# Nanobody variants against a Bacteroidota PIN-domain protein

A phenylalanine in a surface loop marked the modelled binding site, offering both its ring and its backbone to the binder. The target was a predicted nucleic acid-binding protein from Bacteroidota containing a PIN domain, and the binder was a 123-residue nanobody.

Target sequence: MSLTGSREYSIVITDTSCFITLDKIGAFDVLRKAFSHIATTPEIQEEFGSELPEWIEIRPVQDHTLKEVFKETVDAGEASAIALAMETSNAVLIIDDLKGRKLASKMALSFMGTLSLLVKAKEYGVIPSIKPYIEKIQATNFRIAPSLVDLVLERTGEK

Starting nanobody: EVQLVESGGGLVKPGGSLRLSCAASGRTSNLRSSAWFRQAPGKEREFVSAIVGGRTTFYADSVKGRFTISRDNAKNSLYLQMNSLRAEDTAVYYCAASESEDVNADEEGYDYWGQGTLVTVSS

All structures and mutation effects were inferred from computational predictions, and none was measured. Residues are numbered sequentially along each chain, not by an antibody scheme. Each variant added one mutation to the current lead, the best design up to that point.

## CDR3 and the flank of CDR2

In the S100W variant, the bond with the target was predicted to be weaker than in the starting design. Ser100 of CDR3 had hydrogen-bonded to target Arg101 and rested against the loop phenylalanine, Phe111. The variant could not be placed reliably, suggesting that tryptophan was too bulky for this space.

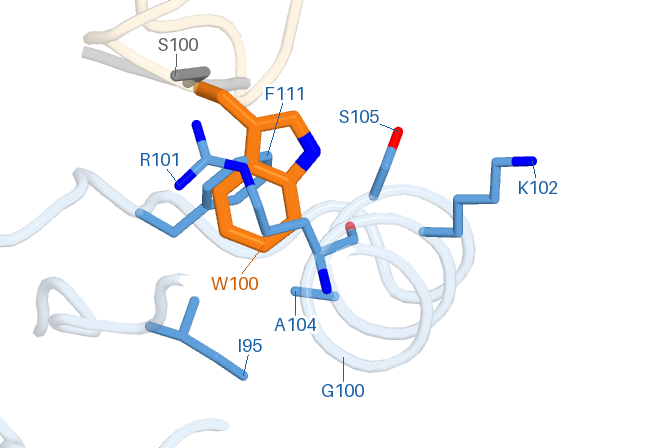
S100W laid onto the earlier pose near target Arg101, Ser105 and Phe111, with the old side chain gray, the new one orange and target residues blue. In every panel, a dashed line is a polar contact in that particular model; the text counts only contacts that most of the models share.

Predicted binding after T57L was about the same. Threonine and leucine at this CDR2 position both only grazed target Arg155, so the extra hydrophobic surface apparently found little use. Thr57 was kept.

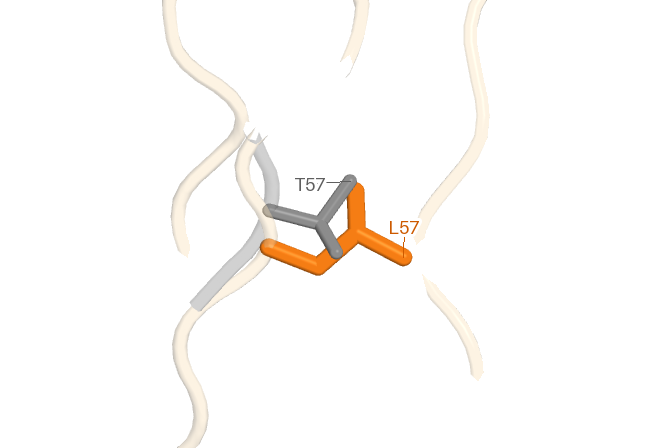
T57L, with no target residue close enough to be drawn.

If A105G were tested, it would be expected to come out roughly level with the current lead. Ala105 of CDR3 had only brushed target Leu151, leaving little contact to lose, although the glycine variant's pose was uncertain. Alanine stayed.

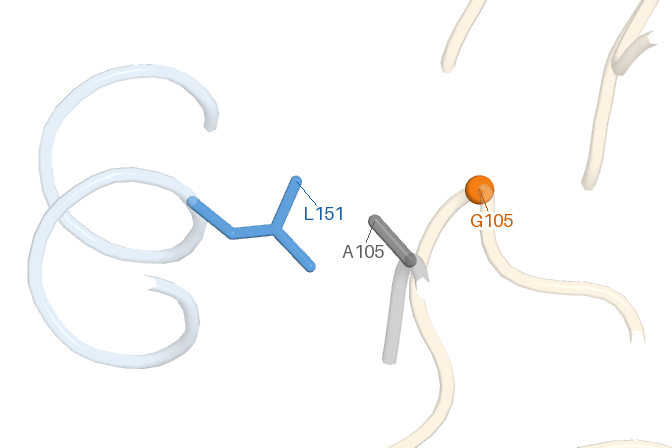
A105G beside target Leu151.

In the S100M variant, the modelled association was weaker than in the current lead. No dependable pose emerged to show what replaced serine's contacts with target Arg101 and Phe111. Methionine is flexible but, like tryptophan, much larger than serine, which again pointed to limited room.

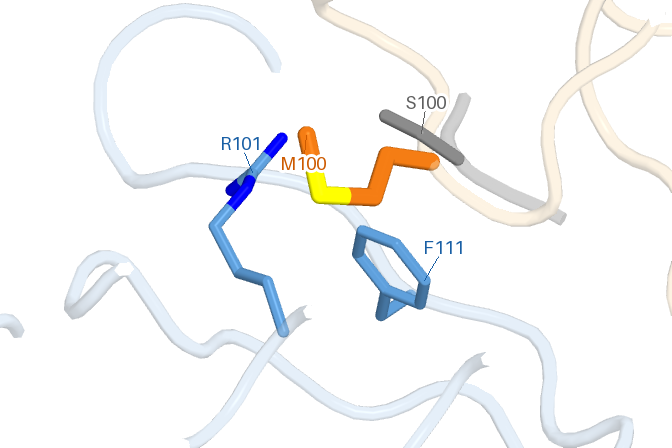
S100M laid onto the earlier pose, with target Arg101 and Phe111.

Computed binding after V103L was far stronger, and this variant became the current lead. Val103 of CDR3 had packed against target Leu151 alone, whereas leucine also reached Val152 and Arg155 on the same helix. The longer side chain probably covered this surface more fully, outweighing the lost contact between binder Phe58 and target Arg155.

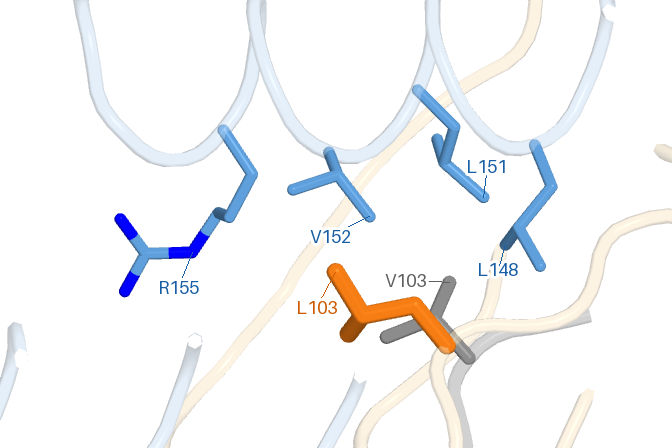
V103L with target Leu148, Leu151, Val152 and Arg155.

## Polar positions in CDR3 and CDR1

If tested, E101Q would be expected to fall far behind the current lead. Binder Glu101 had formed a salt bridge with target Lys120, hydrogen-bonded to Tyr9, lain against Tyr9 and Met112, and paired backbones with Phe111. Glutamine has a similar shape but gave no reliable pose, so the negative charge probably mattered, despite the like charge of nearby target Glu8.

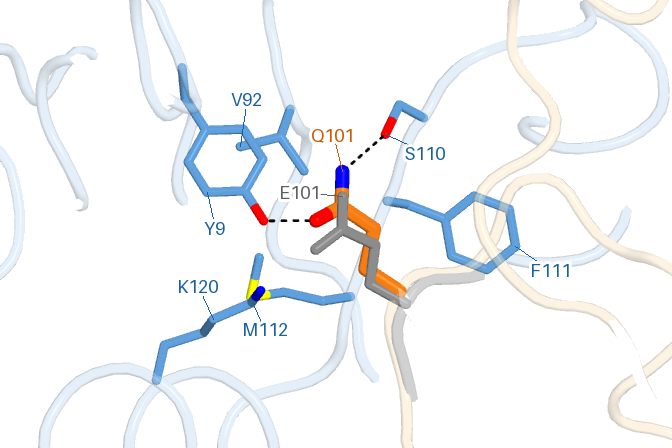
E101Q with target Tyr9, Phe111, Met112 and Lys120.

In the S98R variant, the predicted bond with the target was far weaker than in the current lead. Binder Ser98 had made no consistent target contact, and the variant's placement was uncertain, so contacts did not explain the result. A long, charged side chain may have disturbed the shape of CDR3.

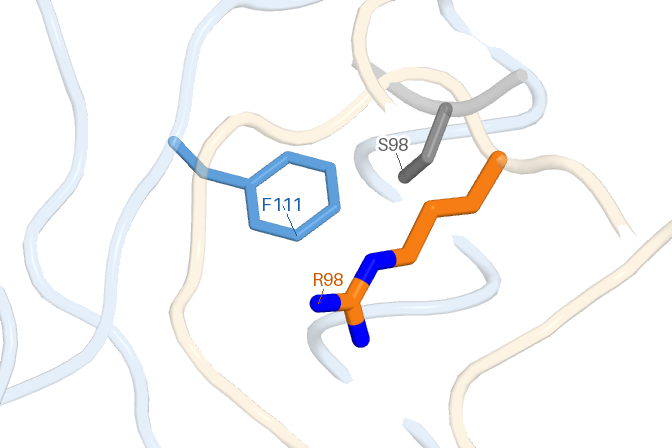
S98R near target Phe111.

Binding after D111Q was predicted to be far weaker. Asp111 of CDR3 had hydrogen-bonded to target Ser105, and the glutamine variant had no well-defined pose. The site may have required aspartate's shorter reach, its charge or both.

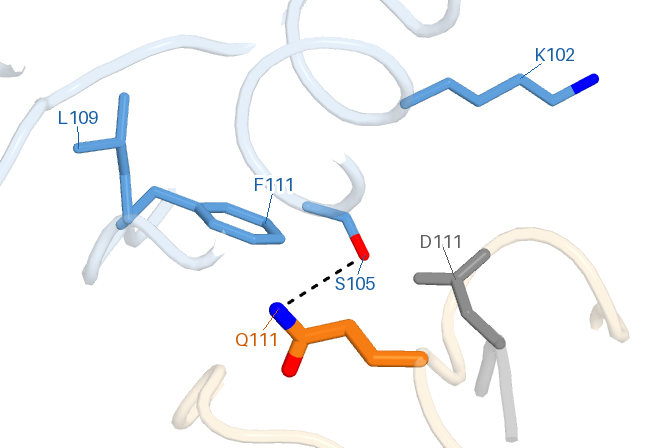
D111Q with target Lys102, Ser105, Leu109 and Phe111.

In a test, N30L would be expected to trail the current lead. Asn30 of CDR1 had hydrogen-bonded to the backbone of target Ala108, while leucine could only lean against that residue. Binder Leu103 also lost its contact with target Arg155. Nonpolar packing seemed a poor substitute for the hydrogen bond.

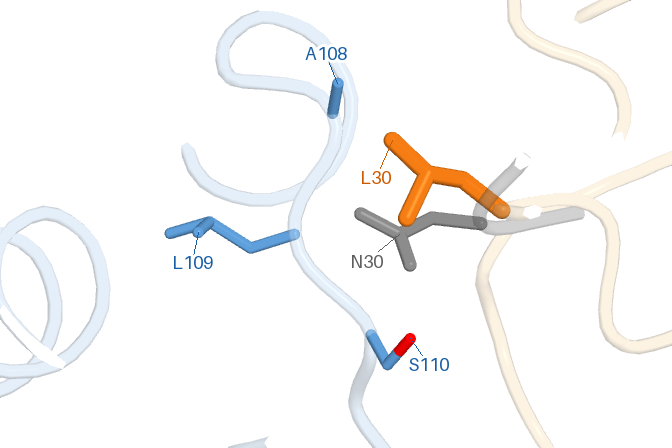
N30L with target Ala108, Leu109 and Ser110.

In the D102S variant, the computed interaction was far weaker than in the current lead. Binder Asp102 had made a salt bridge with target Arg101, packed against Met112, and hydrogen-bonded to Ser116 and the Gly113 backbone. The variant could not be positioned with confidence, plausibly because a short, neutral serine could not sustain that network.

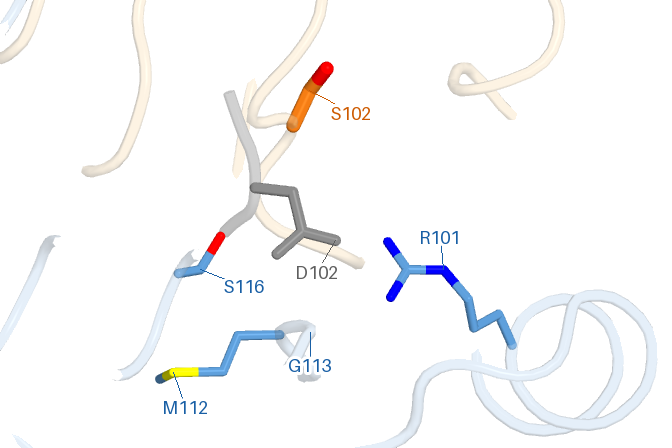
D102S laid onto the earlier pose, with target Arg101, Met112, Gly113 and Ser116.

## The CDR2 loop and the body of CDR3

Modelled binding after R55V was essentially unchanged, and Arg55 was retained. This CDR2 arginine had formed a salt bridge with target Glu8, whereas valine made no lasting contact. The bridge apparently contributed little, as is common for charge pairs open to water.

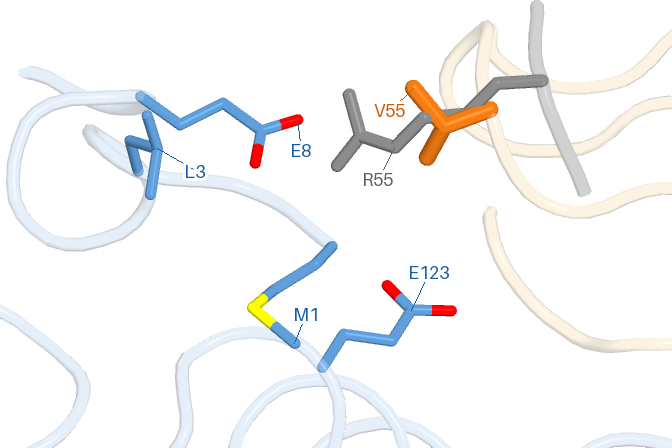
R55V with target Met1, Leu3, Glu8 and Glu123.

Were S100F tested, the prediction would put it far behind the current lead. There, binder Ser100 still touched target Phe111, though without the earlier hydrogen bond to Arg101. Phenylalanine, like tryptophan and methionine, yielded no trustworthy pose, making bulk the likeliest shared cause.

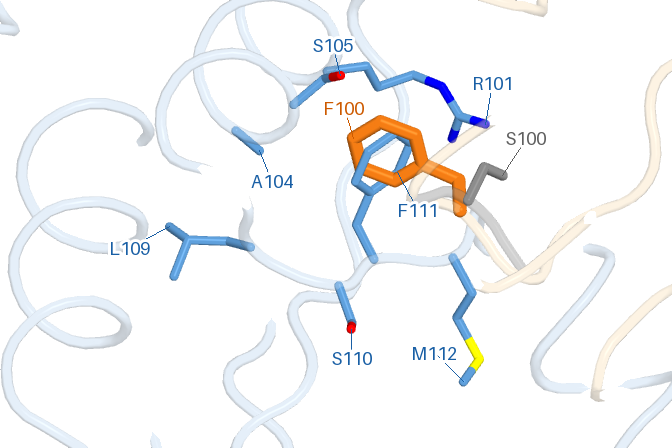
S100F laid onto the earlier pose, with target Arg101, Ser105 and Phe111.

In the D102N variant, the bond with the target was computed to be far weaker than in the current lead. Asparagine preserves aspartate's size and some hydrogen bonding but cannot form the salt bridge with target Arg101, and the pose became uncertain. Together with D102S, this implied a need for the carboxylate itself.

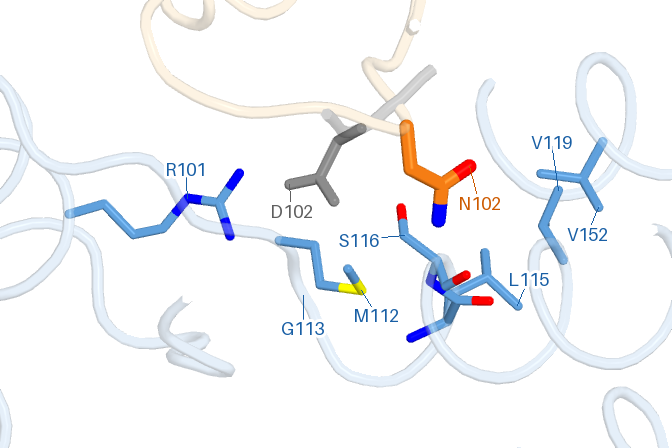
D102N laid onto the earlier pose, with target Arg101, Met112, Gly113 and Ser116.

Predicted binding after S98D was weaker. Neither residue held a steady contact with the target, but the interface shifted elsewhere. Binder Phe47 and Phe58 gained packing against target Leu151 and Arg155, respectively, and binder Asp61 gained a salt bridge with target Lys159. Meanwhile, target Ala108 lost its hydrogen bond with binder Asn30 and its packing with binder Glu99, and target Ser110 lost its packing with binder Arg32. As with S98R, replacing the small, neutral serine may have changed how CDR3 sat.

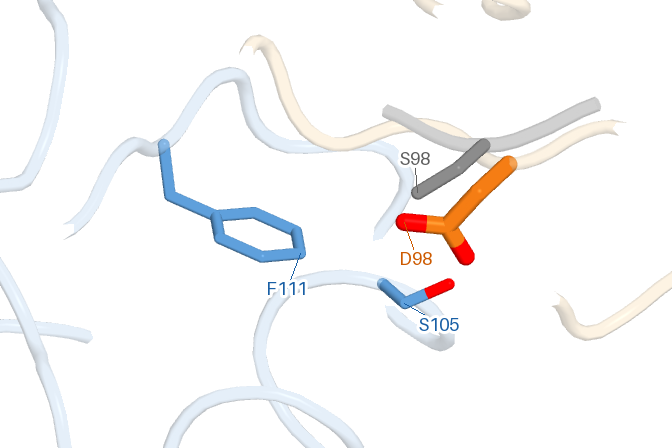
S98D with target Ser105 and Phe111.

If A105G were tested alongside Leu103, it would be expected to come out behind the current lead. Alanine and glycine both just skimmed target Leu151, so contacts did not show why a previously neutral mutation now carried a cost. Glycine may have loosened the loop that positioned Leu103.

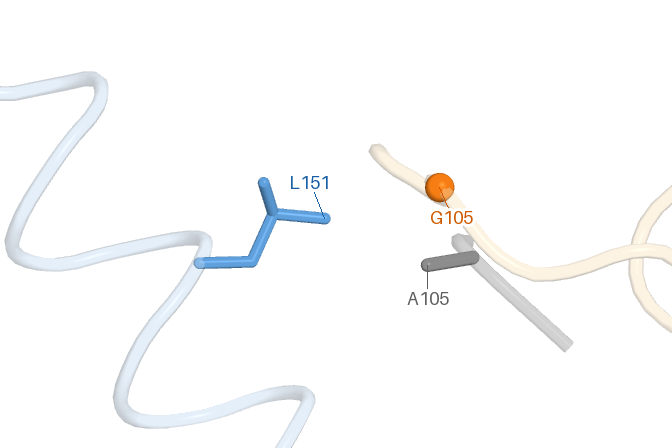
A105G with target Leu151.

## Around target Lys120, Phe111 and Leu151

In the G53N variant, the predicted bond with the target was far stronger than in the current lead, and the mutation was carried forward with V103L. Gly53 of CDR2 had made no persistent contact, and asparagine only lightly touched target Glu8 and Lys120. Hydrogen bonds from binder Arg32 to target Ser110 and from binder Thr56 to target Glu123 were lost. These contacts did not account for the gain, which might have reflected a less flexible CDR2.

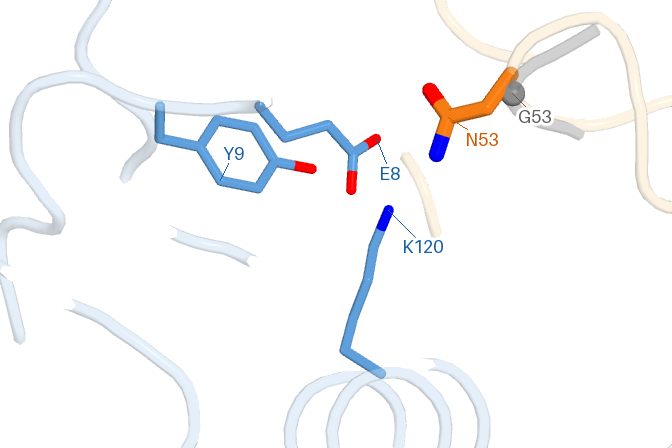
G53N with target Glu8, Tyr9 and Lys120.

Computed binding after E99Y was stronger, and this mutation also joined the current lead. Tyrosine kept glutamate's packing against target Ser105, Ala108, Leu109 and Phe111, along with the backbone pairing to Phe111. Hydrogen bonds to target Ser105 from binder positions 99 and 112 disappeared. In CDR1, however, Arg27 gained one to the backbone of target Met107, while Asn30 and Arg32 gained hydrogen bonds to target Ser110. An aromatic ring probably suited this largely nonpolar patch better than a carboxylate did.

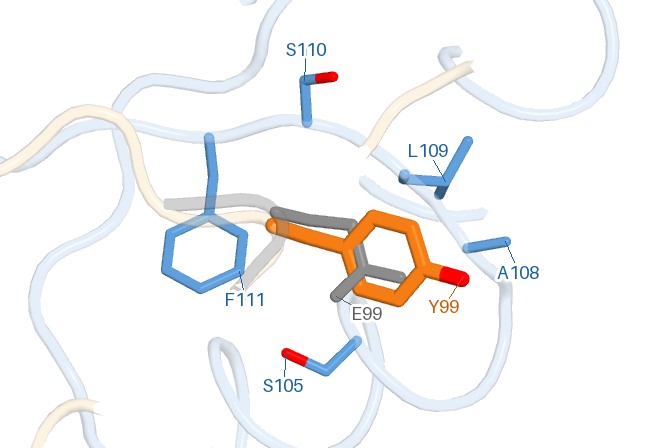
E99Y with target Ser105, Ala108, Leu109, Ser110 and Phe111.

If tested, N104S would be expected to run about level with the current lead. Both side chains made only glancing contact with target Leu151, suggesting a minor role for this CDR3 position. Asn104 remained.

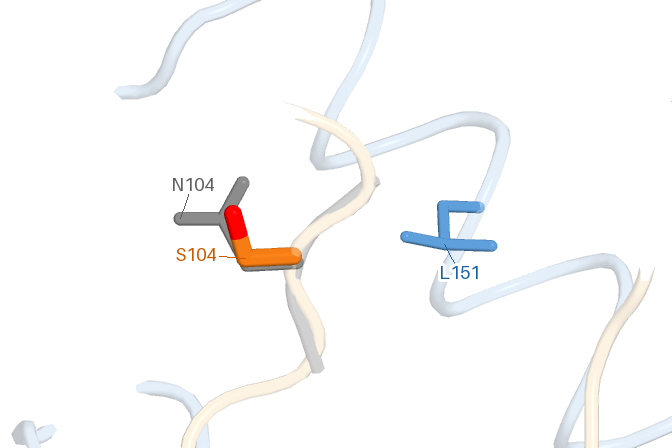
N104S beside target Leu151.

## The whole interface

The best design overall combined G53N, E99Y and V103L. It was predicted to bind far more strongly than the starting nanobody, and its interface was modelled with confidence.

Final nanobody: EVQLVESGGGLVKPGGSLRLSCAASGRTSNLRSSAWFRQAPGKEREFVSAIVNGRTTFYADSVKGRFTISRDNAKNSLYLQMNSLRAEDTAVYYCAASYSEDLNADEEGYDYWGQGTLVTVSS

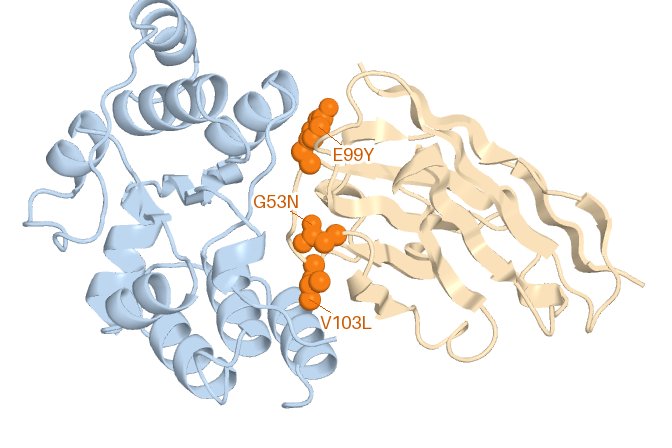
The whole final complex, with the target pale blue, the binder pale orange and the side chains changed by G53N, E99Y and V103L as orange spheres.

The predictions favored an interface carried by binder residues 99 to 103, running along the target's Phe111 loop to its Leu151 helix. The preferred side chains were an aromatic tyrosine at 99, a small serine at 100, carboxylates at 101 and 102 facing target Lys120 and Arg101, respectively, and a hydrophobic leucine at 103. Around this stretch, they favored Asn30 and Asp111 as the binder's hydrogen-bonding partners for target Ala108 and Ser105, and asparagine over glycine at binder position 53.

Binder positions 55, 57 and 104 each tolerated the one substitution tried. The predictions disfavored bulk at 100, charged replacements at 98, neutral replacements for the acids at 101, 102 and 111, leucine at 30, and glycine at 105 once Leu103 was present.